Client: The target is a bacterial alkylmercury lyase family protein.

Target sequence: MKVELLHILDCPNTDIAEANARAALDAIGFVDVAVELVAIRTEAEATNSPFGGSPTLLVDGVDLFPTAPVRSLACRVYSTESGFAGAPTPEQIEAALRGASR

Starting minibinder sequence: GNNDPDDEYFVDIVDKDGTVLREYFFDTEKDALKFMHYLMRPGGIDYKDDPDLKDAQRVVVVRRN

Structure prediction before any mutation:
Amino acid sequence: MKVELLHILDCPNTDIAEANARAALDAIGFVDVAVELVAIRTEAEATNSPFGGSPTLLVDGVDLFPTAPVRSLACRVYSTESGFAGAPTPEQIEAALRGASR
Amino acid sequence: GNNDPDDEYFVDIVDKDGTVLREYFFDTEKDALKFMHYLMRPGGIDYKDDPDLKDAQRVVVVRRN
């Protein structure tokens, strides 16, 4: 299992998304799985990846929260129980990881 | 990006279909990126209280000549 966090430079939600992904992985027992940060610096890099806006979480190269791909530097809005956010919650990530492993 | 003085940059708040819900104009890519990050910071704009933004899915920087 490989977990990647695609982000644009200076994204204010990268650290939150990384922490939330770490918490979710730990909660389901993947304590040895690293969250690898991958910077998207250009429109070409966005286009050549499954980037859906910053931050995007990939598991084995597949977006954990499937969305239309973007070809530009972009931020992504996540809908959570408490409203809109710039990163998914640990609970959303955990649920998605459990669904993907099935 | 190239800072060609004829280039225009926009910060677009878009829905799932790419429809522009709100748009802001900037002279440089750097300023557009700064504003996008400002909008998306924790505790930033509260999209739920703005009826024009209830369908927001992404904030994008768009370059136009």
């Amino acid at each position: 299992m490989k977990v990647e966090l695609l982000h644009i430079l200076d994204c204010p939600n990268t650290d939150i998304a990384e922490a939330n992904a770490r918490a979710a992985l730990d909660a389901i027992g993947f304590v040895d799985v690293a969250v690898e940060l991958v910077a998207i610096r250009t429109e070409a890099e966005a286009t050549n990846s499954p980037f859906g806006g910053s931050p995007t979480l990939l598991v084995d190269g597949v977006d954990l929260f499937p969305t239309a791909p973007v070809r530009s530097l972009a931020c992504r809005v996540y809908s959570t129980e408490s409203g809109f956010a710039g990163a998914p919650t640990p609970e959303q990530i955990e649920a998605a990881l459990r669904g993907a492993s099935r | 990006g190239n800072n060609d003085p004829d280039d225009e940059y926009f910060v677009d708040i878009v829905d799932k279909d790419g429809t522009v819900l709100r748009e802001y104009f900037f002279d440089t890519e750097k300023d557009a990126l700064k504003f996008m990050h400002y909008l998306m910071r924790p505790g930033g704009i509260d999209y739920k209280d703005d009826p024009d933004l209830k369908d927001a899915q992404r904030v994008v920087v768009v370059r136009r000549n």

Consultant: All the structures and effects on binding discussed here are computed predictions rather than measurements.

Client: The first trial is Q57->M, in the binder's third strand. What happens?

Consultant: Predicted binding is essentially unchanged. Binder Q57 makes a backbone-to-backbone hydrogen bond with target V77, and methionine keeps it, which may be why the side chain matters little. Binder R58 picks up a contact with target R76, to no clear benefit. The starting design stays.

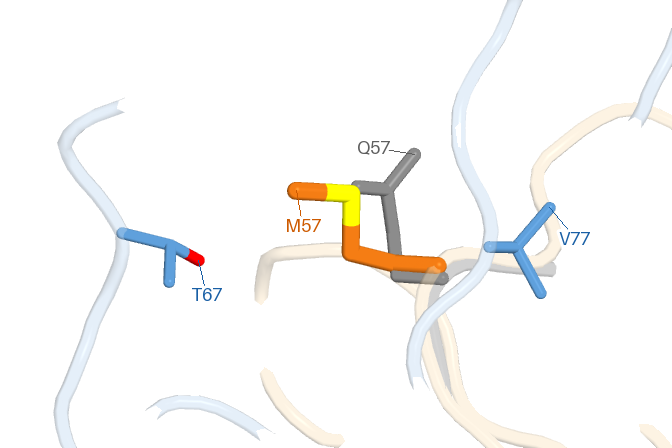
Q57->M near target T67 and V77, with the old side chain in gray, the new one in orange and target residues in blue. Each close-up shows one of several predicted models, with close polar atoms joined by dashes; only those that persist from model to model count as bonds in the text.

Client: What about M36->Y, in the binder's first helix?

Consultant: That is a large predicted loss. Binder M36 rests against target A74 and C75, and with tyrosine the complex has no reliable modelled arrangement. A rigid ring probably cannot fit where the flexible methionine does, so M36 is kept.

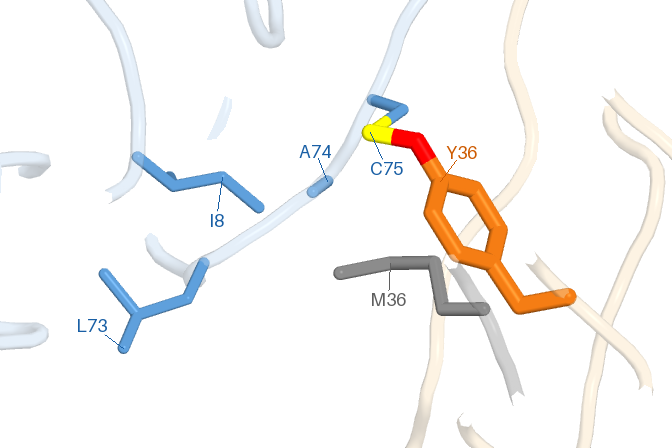
M36->Y beside target I8, L73, A74 and C75.

Client: The next trial combines H37->E and M40->L in that helix with V61->F in the third strand.

Consultant: Together they are computed to be strongly unfavorable, and none is kept. Originally, binder H37 lies against target I8, D10 and P12, binder M40 against target C75 and V77, and binder V61 pairs with the backbone of target L73. The variant cannot be placed with confidence. Glutamate might be repelled by target D10, but this trial cannot apportion the blame.

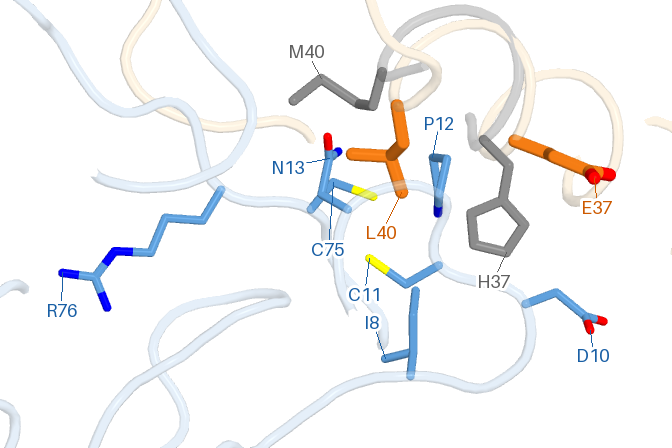
M40->L and H37->E, overlaid on the earlier design's pose, near target D10, P12, N13 and C75.

Client: How does L33->G fare, earlier in the same helix?

Consultant: It gives a predicted loss. Binder L33 touches target L73, whereas glycine makes no lasting contact, and binder R41 also slips off target P12. Removing the side chain takes away a hydrophobic contact and may loosen the helix as well. Leucine stays.

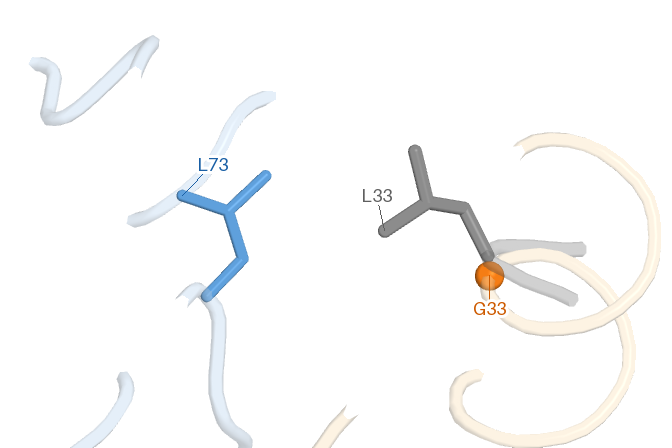
L33->G opposite target L73.

Client: And M40->L by itself?

Consultant: The replacement is computed to be unfavorable. Besides fitting against target C75 and V77, binder M40 hydrogen-bonds through its backbone to target N13. With leucine, the binder's placement becomes uncertain. Both residues are hydrophobic, so methionine's longer, unbranched shape may be what counts.

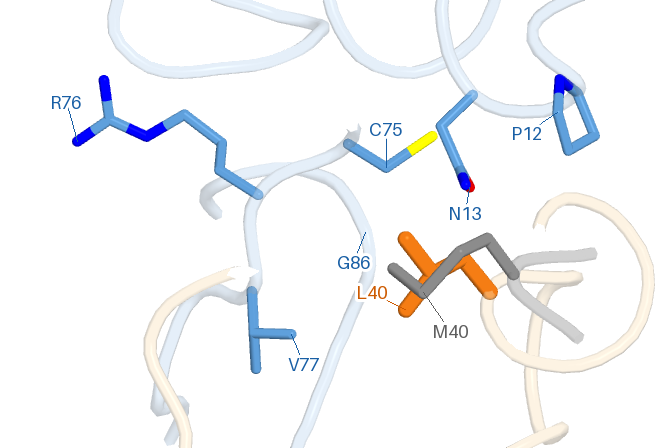
M40->L among target P12, N13, C75 and V77.

Client: What does M40->D do?

Consultant: It brings a large predicted loss, again without a dependable structure. Aspartate is short and charged, and burying it against target C75 and V77 would probably cost it its surrounding water with little in return. The binder keeps M40.

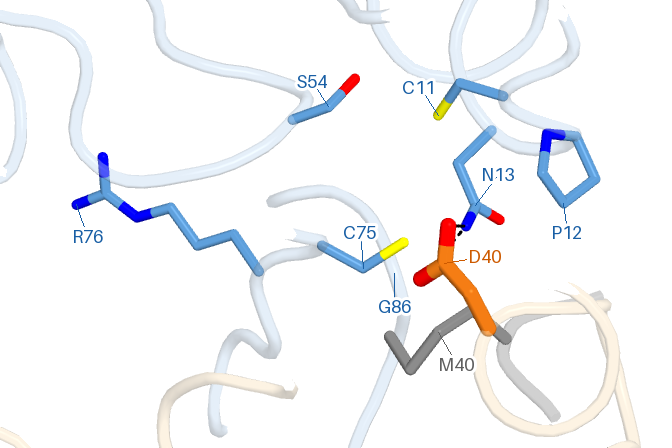
M40->D near target C11, P12, N13 and C75.

Client: Next is K54->L, in a binder loop.

Consultant: The prediction hardly moves. Lysine only grazes target F84, and leucine does the same, so this position seems too peripheral for added hydrophobicity to pay. The starting sequence is still the best design so far.

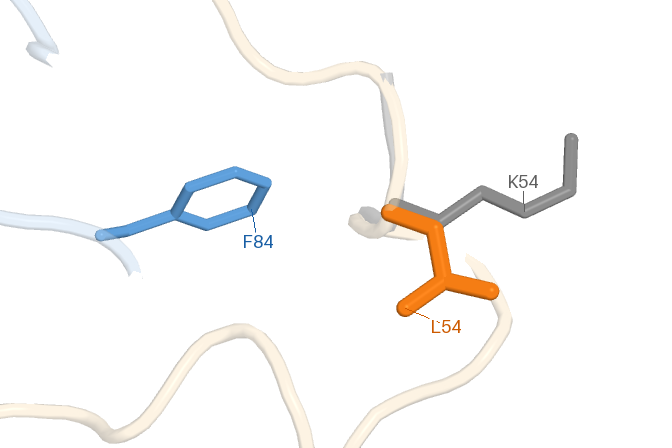
K54->L near target F84.

Client: Back in the helix, what comes of H37->F?

Consultant: A predicted gain, making this the best design so far. Histidine contacts target I8, D10 and P12 and hydrogen-bonds to the backbone of target L9. Phenylalanine gives up that bond but keeps the other contacts and also reaches target C11 and C75. Filling this patch with a nonpolar ring appears to be worth more than the hydrogen bond.

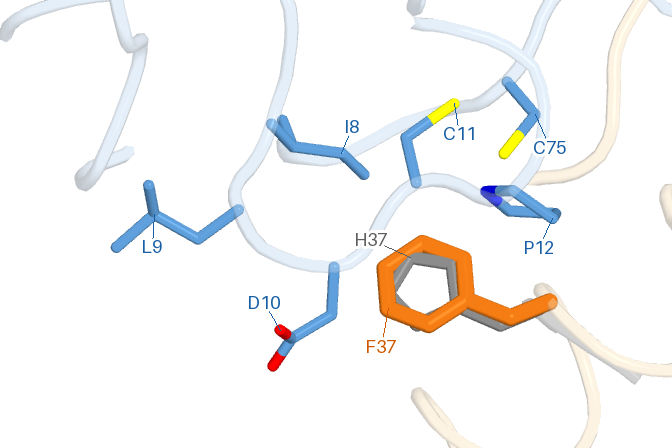
H37->F with target I8, L9, D10, C11, P12 and C75.

Client: With F37 in place, a trial makes M40->D along with the loop replacements L53->Q and K54->M.

Consultant: The set is computed to be highly unfavorable and is dropped. Binder L53 and K54 only brush target F84, while M40 is central to the interface, and the variant has no trustworthy placement. M40->D caused a large predicted loss alone, so it is the likely cause, though the others may contribute.

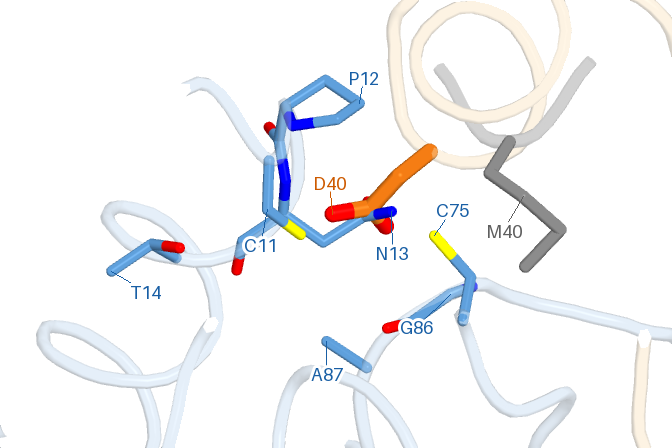
M40->D, overlaid on the earlier design's pose, near target P12, N13, C75 and G86.

Client: What about V62->I, in the third strand?

Consultant: It is neutral in the prediction. Neither valine nor isoleucine keeps up any contact with the target here, so the extra methyl group presumably has nothing to engage. V62 remains.

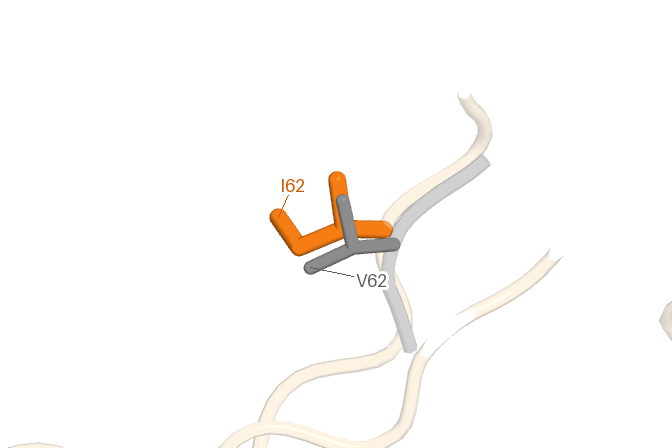
V62->I, with no target residue close enough to be drawn.

Client: Then come F25->R in the second strand, with V60->I and V61->Y in the third.

Consultant: This combination yields a predicted gain, and all three replacements are carried forward. Binder position 25 has no stable target contact before or after, and I60 sits against target A74 as valine did. Binder Y61 retains the backbone pairing with target L73 and now also packs against that residue. The added contact is a plausible explanation, but no trial separates it from the other changes.

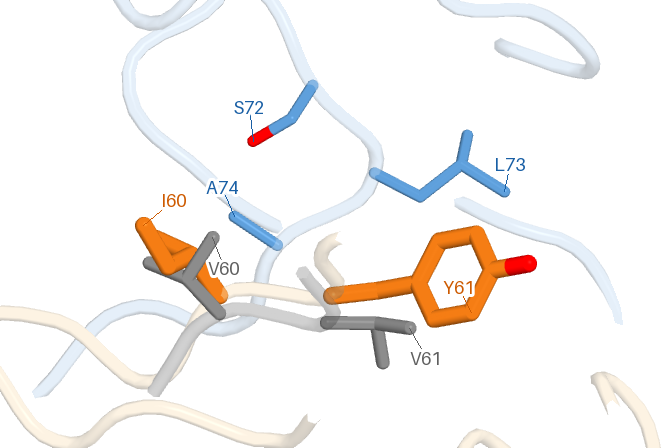
V60->I and V61->Y alongside target S72, L73 and A74.

Client: In the same strand, how does V59->S turn out?

Consultant: The predicted loss is large, so it is discarded. Binder V59 pairs its backbone with target C75, and serine loses that hold. Its neighbors let go too: binder Q57 of target V77, binder R58 of target V70, and binder I60 of target A74. Serine could make the same backbone bond, but it is small, polar and less suited to a strand, so it may fail to keep this stretch in position.

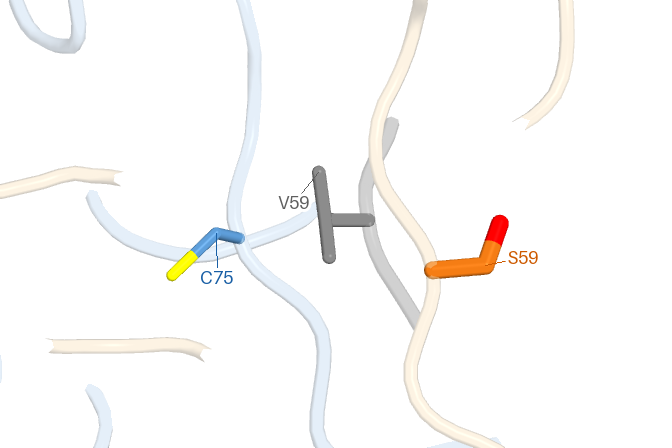
V59->S opposite target C75.

Client: And M40->I, in the helix?

Consultant: Isoleucine is computed to be unfavorable, and methionine stays. The backbone bond to target N13 and the contact with target C75 survive, but the side chain trades target V77 for P12 and G86. As with leucine, a shorter, branched residue seems a poor substitute for methionine's reach.

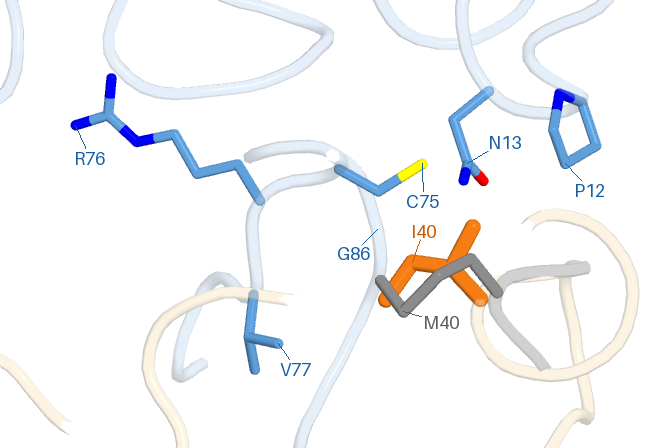
M40->I among target P12, N13, C75, V77 and G86.

Client: What is the result for V59->L?

Consultant: It is computed to be favorable and joins the best design so far. The backbone pairing with target C75 persists, binder Y61 gains a backbone hydrogen bond to target S72, and binder I60 loses its contact with target A74. Leucine itself adds no target contact, so the explanation is incomplete; a larger hydrophobic side chain may subtly reseat the strand.

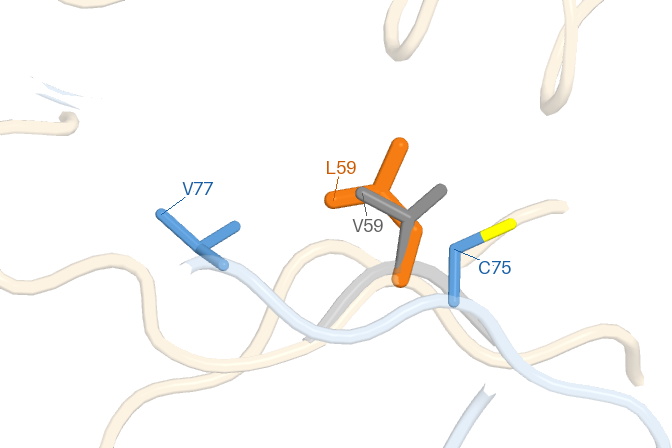
V59->L near target C75 and V77.

Client: Another trial joins F37->H and M40->Y with R41->F, in the loop after the helix.

Consultant: A large predicted loss follows, and none is adopted. The binder gives up both the F37 ring against the target's I8 to P12 loop and the M40 contacts with target C75 and V77, while R41 was only skimming target P12. No convincing complex emerges. Histidine already trailed phenylalanine, and tyrosine may be too bulky at position 40, but their shares are unknown.

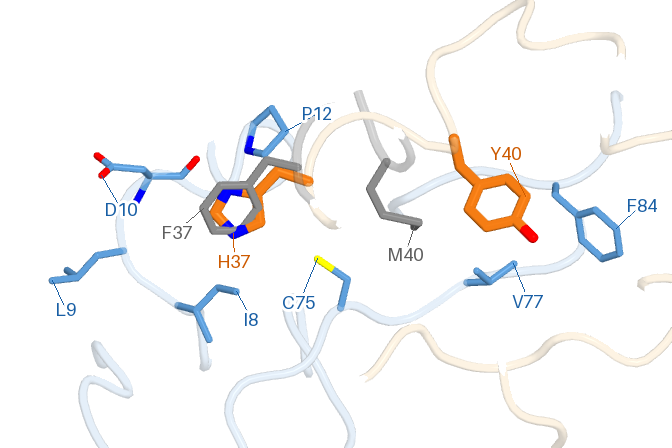
M40->Y and F37->H near target I8, D10, P12, C75 and V77.

Client: How about L33->F?

Consultant: Predicted binding stays about level, so L33 is retained. Phenylalanine meets target L73 just as leucine does. Meanwhile, binder M36 loses target A74, and binder Y61 loses its bond to target S72 and its packing against target L73. The ring seems to be accommodated at some expense to its neighbors.

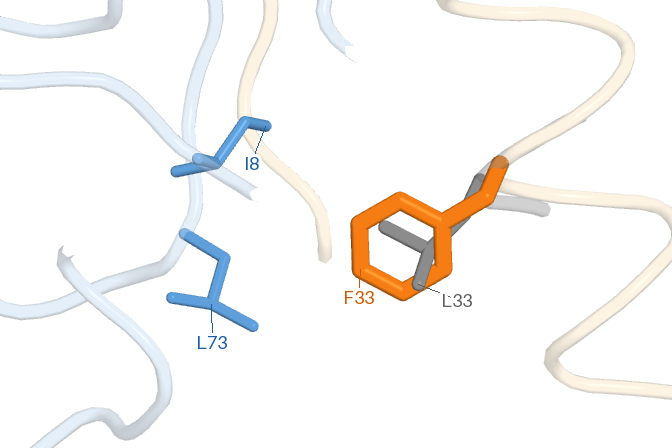
L33->F beside target I8 and L73.

Client: And R58->K, in the third strand?

Consultant: That produces a predicted gain and is kept. Arginine hydrogen-bonds to target T67 and the backbone of A68, and lies against target A68 and V70. Lysine preserves those bonds and the V70 contact, and now packs against target T67 and R76 instead of A68. Since the charge is the same, the slimmer side chain may simply fit this loop better.

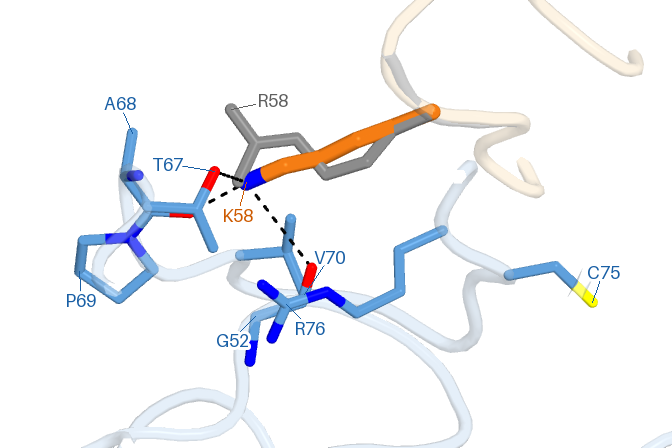
R58->K with target T67, A68, V70 and R76.

Client: Which design is best overall?

Consultant: The one carrying F25->R, H37->F, R58->K, V59->L, V60->I and V61->Y. It shows a large predicted gain over the start, with a confidently modelled interface in which binder I60 again touches target A74.

Final sequence: GNNDPDDEYFVDIVDKDGTVLREYRFDTEKDALKFMFYLMRPGGIDYKDDPDLKDAQKLIYVRRN

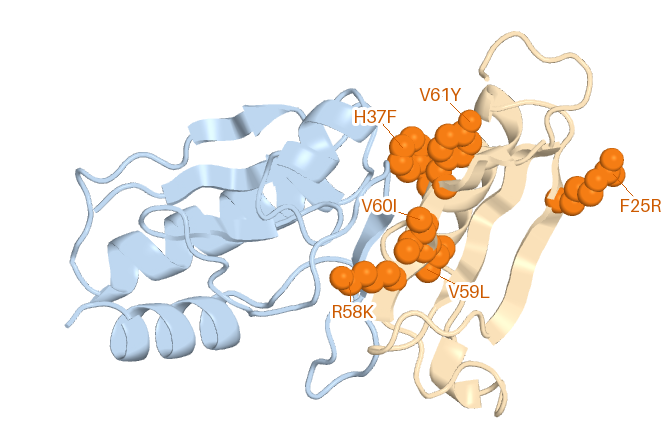
The final complex, with the target in pale blue, the binder in pale orange and the side chains that differ from the start as orange spheres.

Client: So what does this target want from a binder?

Consultant: The predictions favor a strand and a helix that meet around target C75. Binder strand positions 57, 59 and 61 pair their backbones with target V77, C75 and L73. Position 57 accepts glutamine or methionine, while 59 does best with hydrophobic leucine. Lysine suits 58, reaching toward target T67 and A68. Isoleucine at 60 and tyrosine at 61 fit, though their support comes only from a combined trial.

On the binder helix, the predictions favor nonpolar side chains of particular shapes: leucine or phenylalanine at 33 against target L73, phenylalanine at 37 against the target's I8 to P12 loop, and flexible methionines at 36 and 40 around target C75. They argue against glycine at 33, tyrosine at 36, branched or acidic residues at 40, and serine at 59. The single replacements at peripheral positions 54 and 62 make little predicted difference.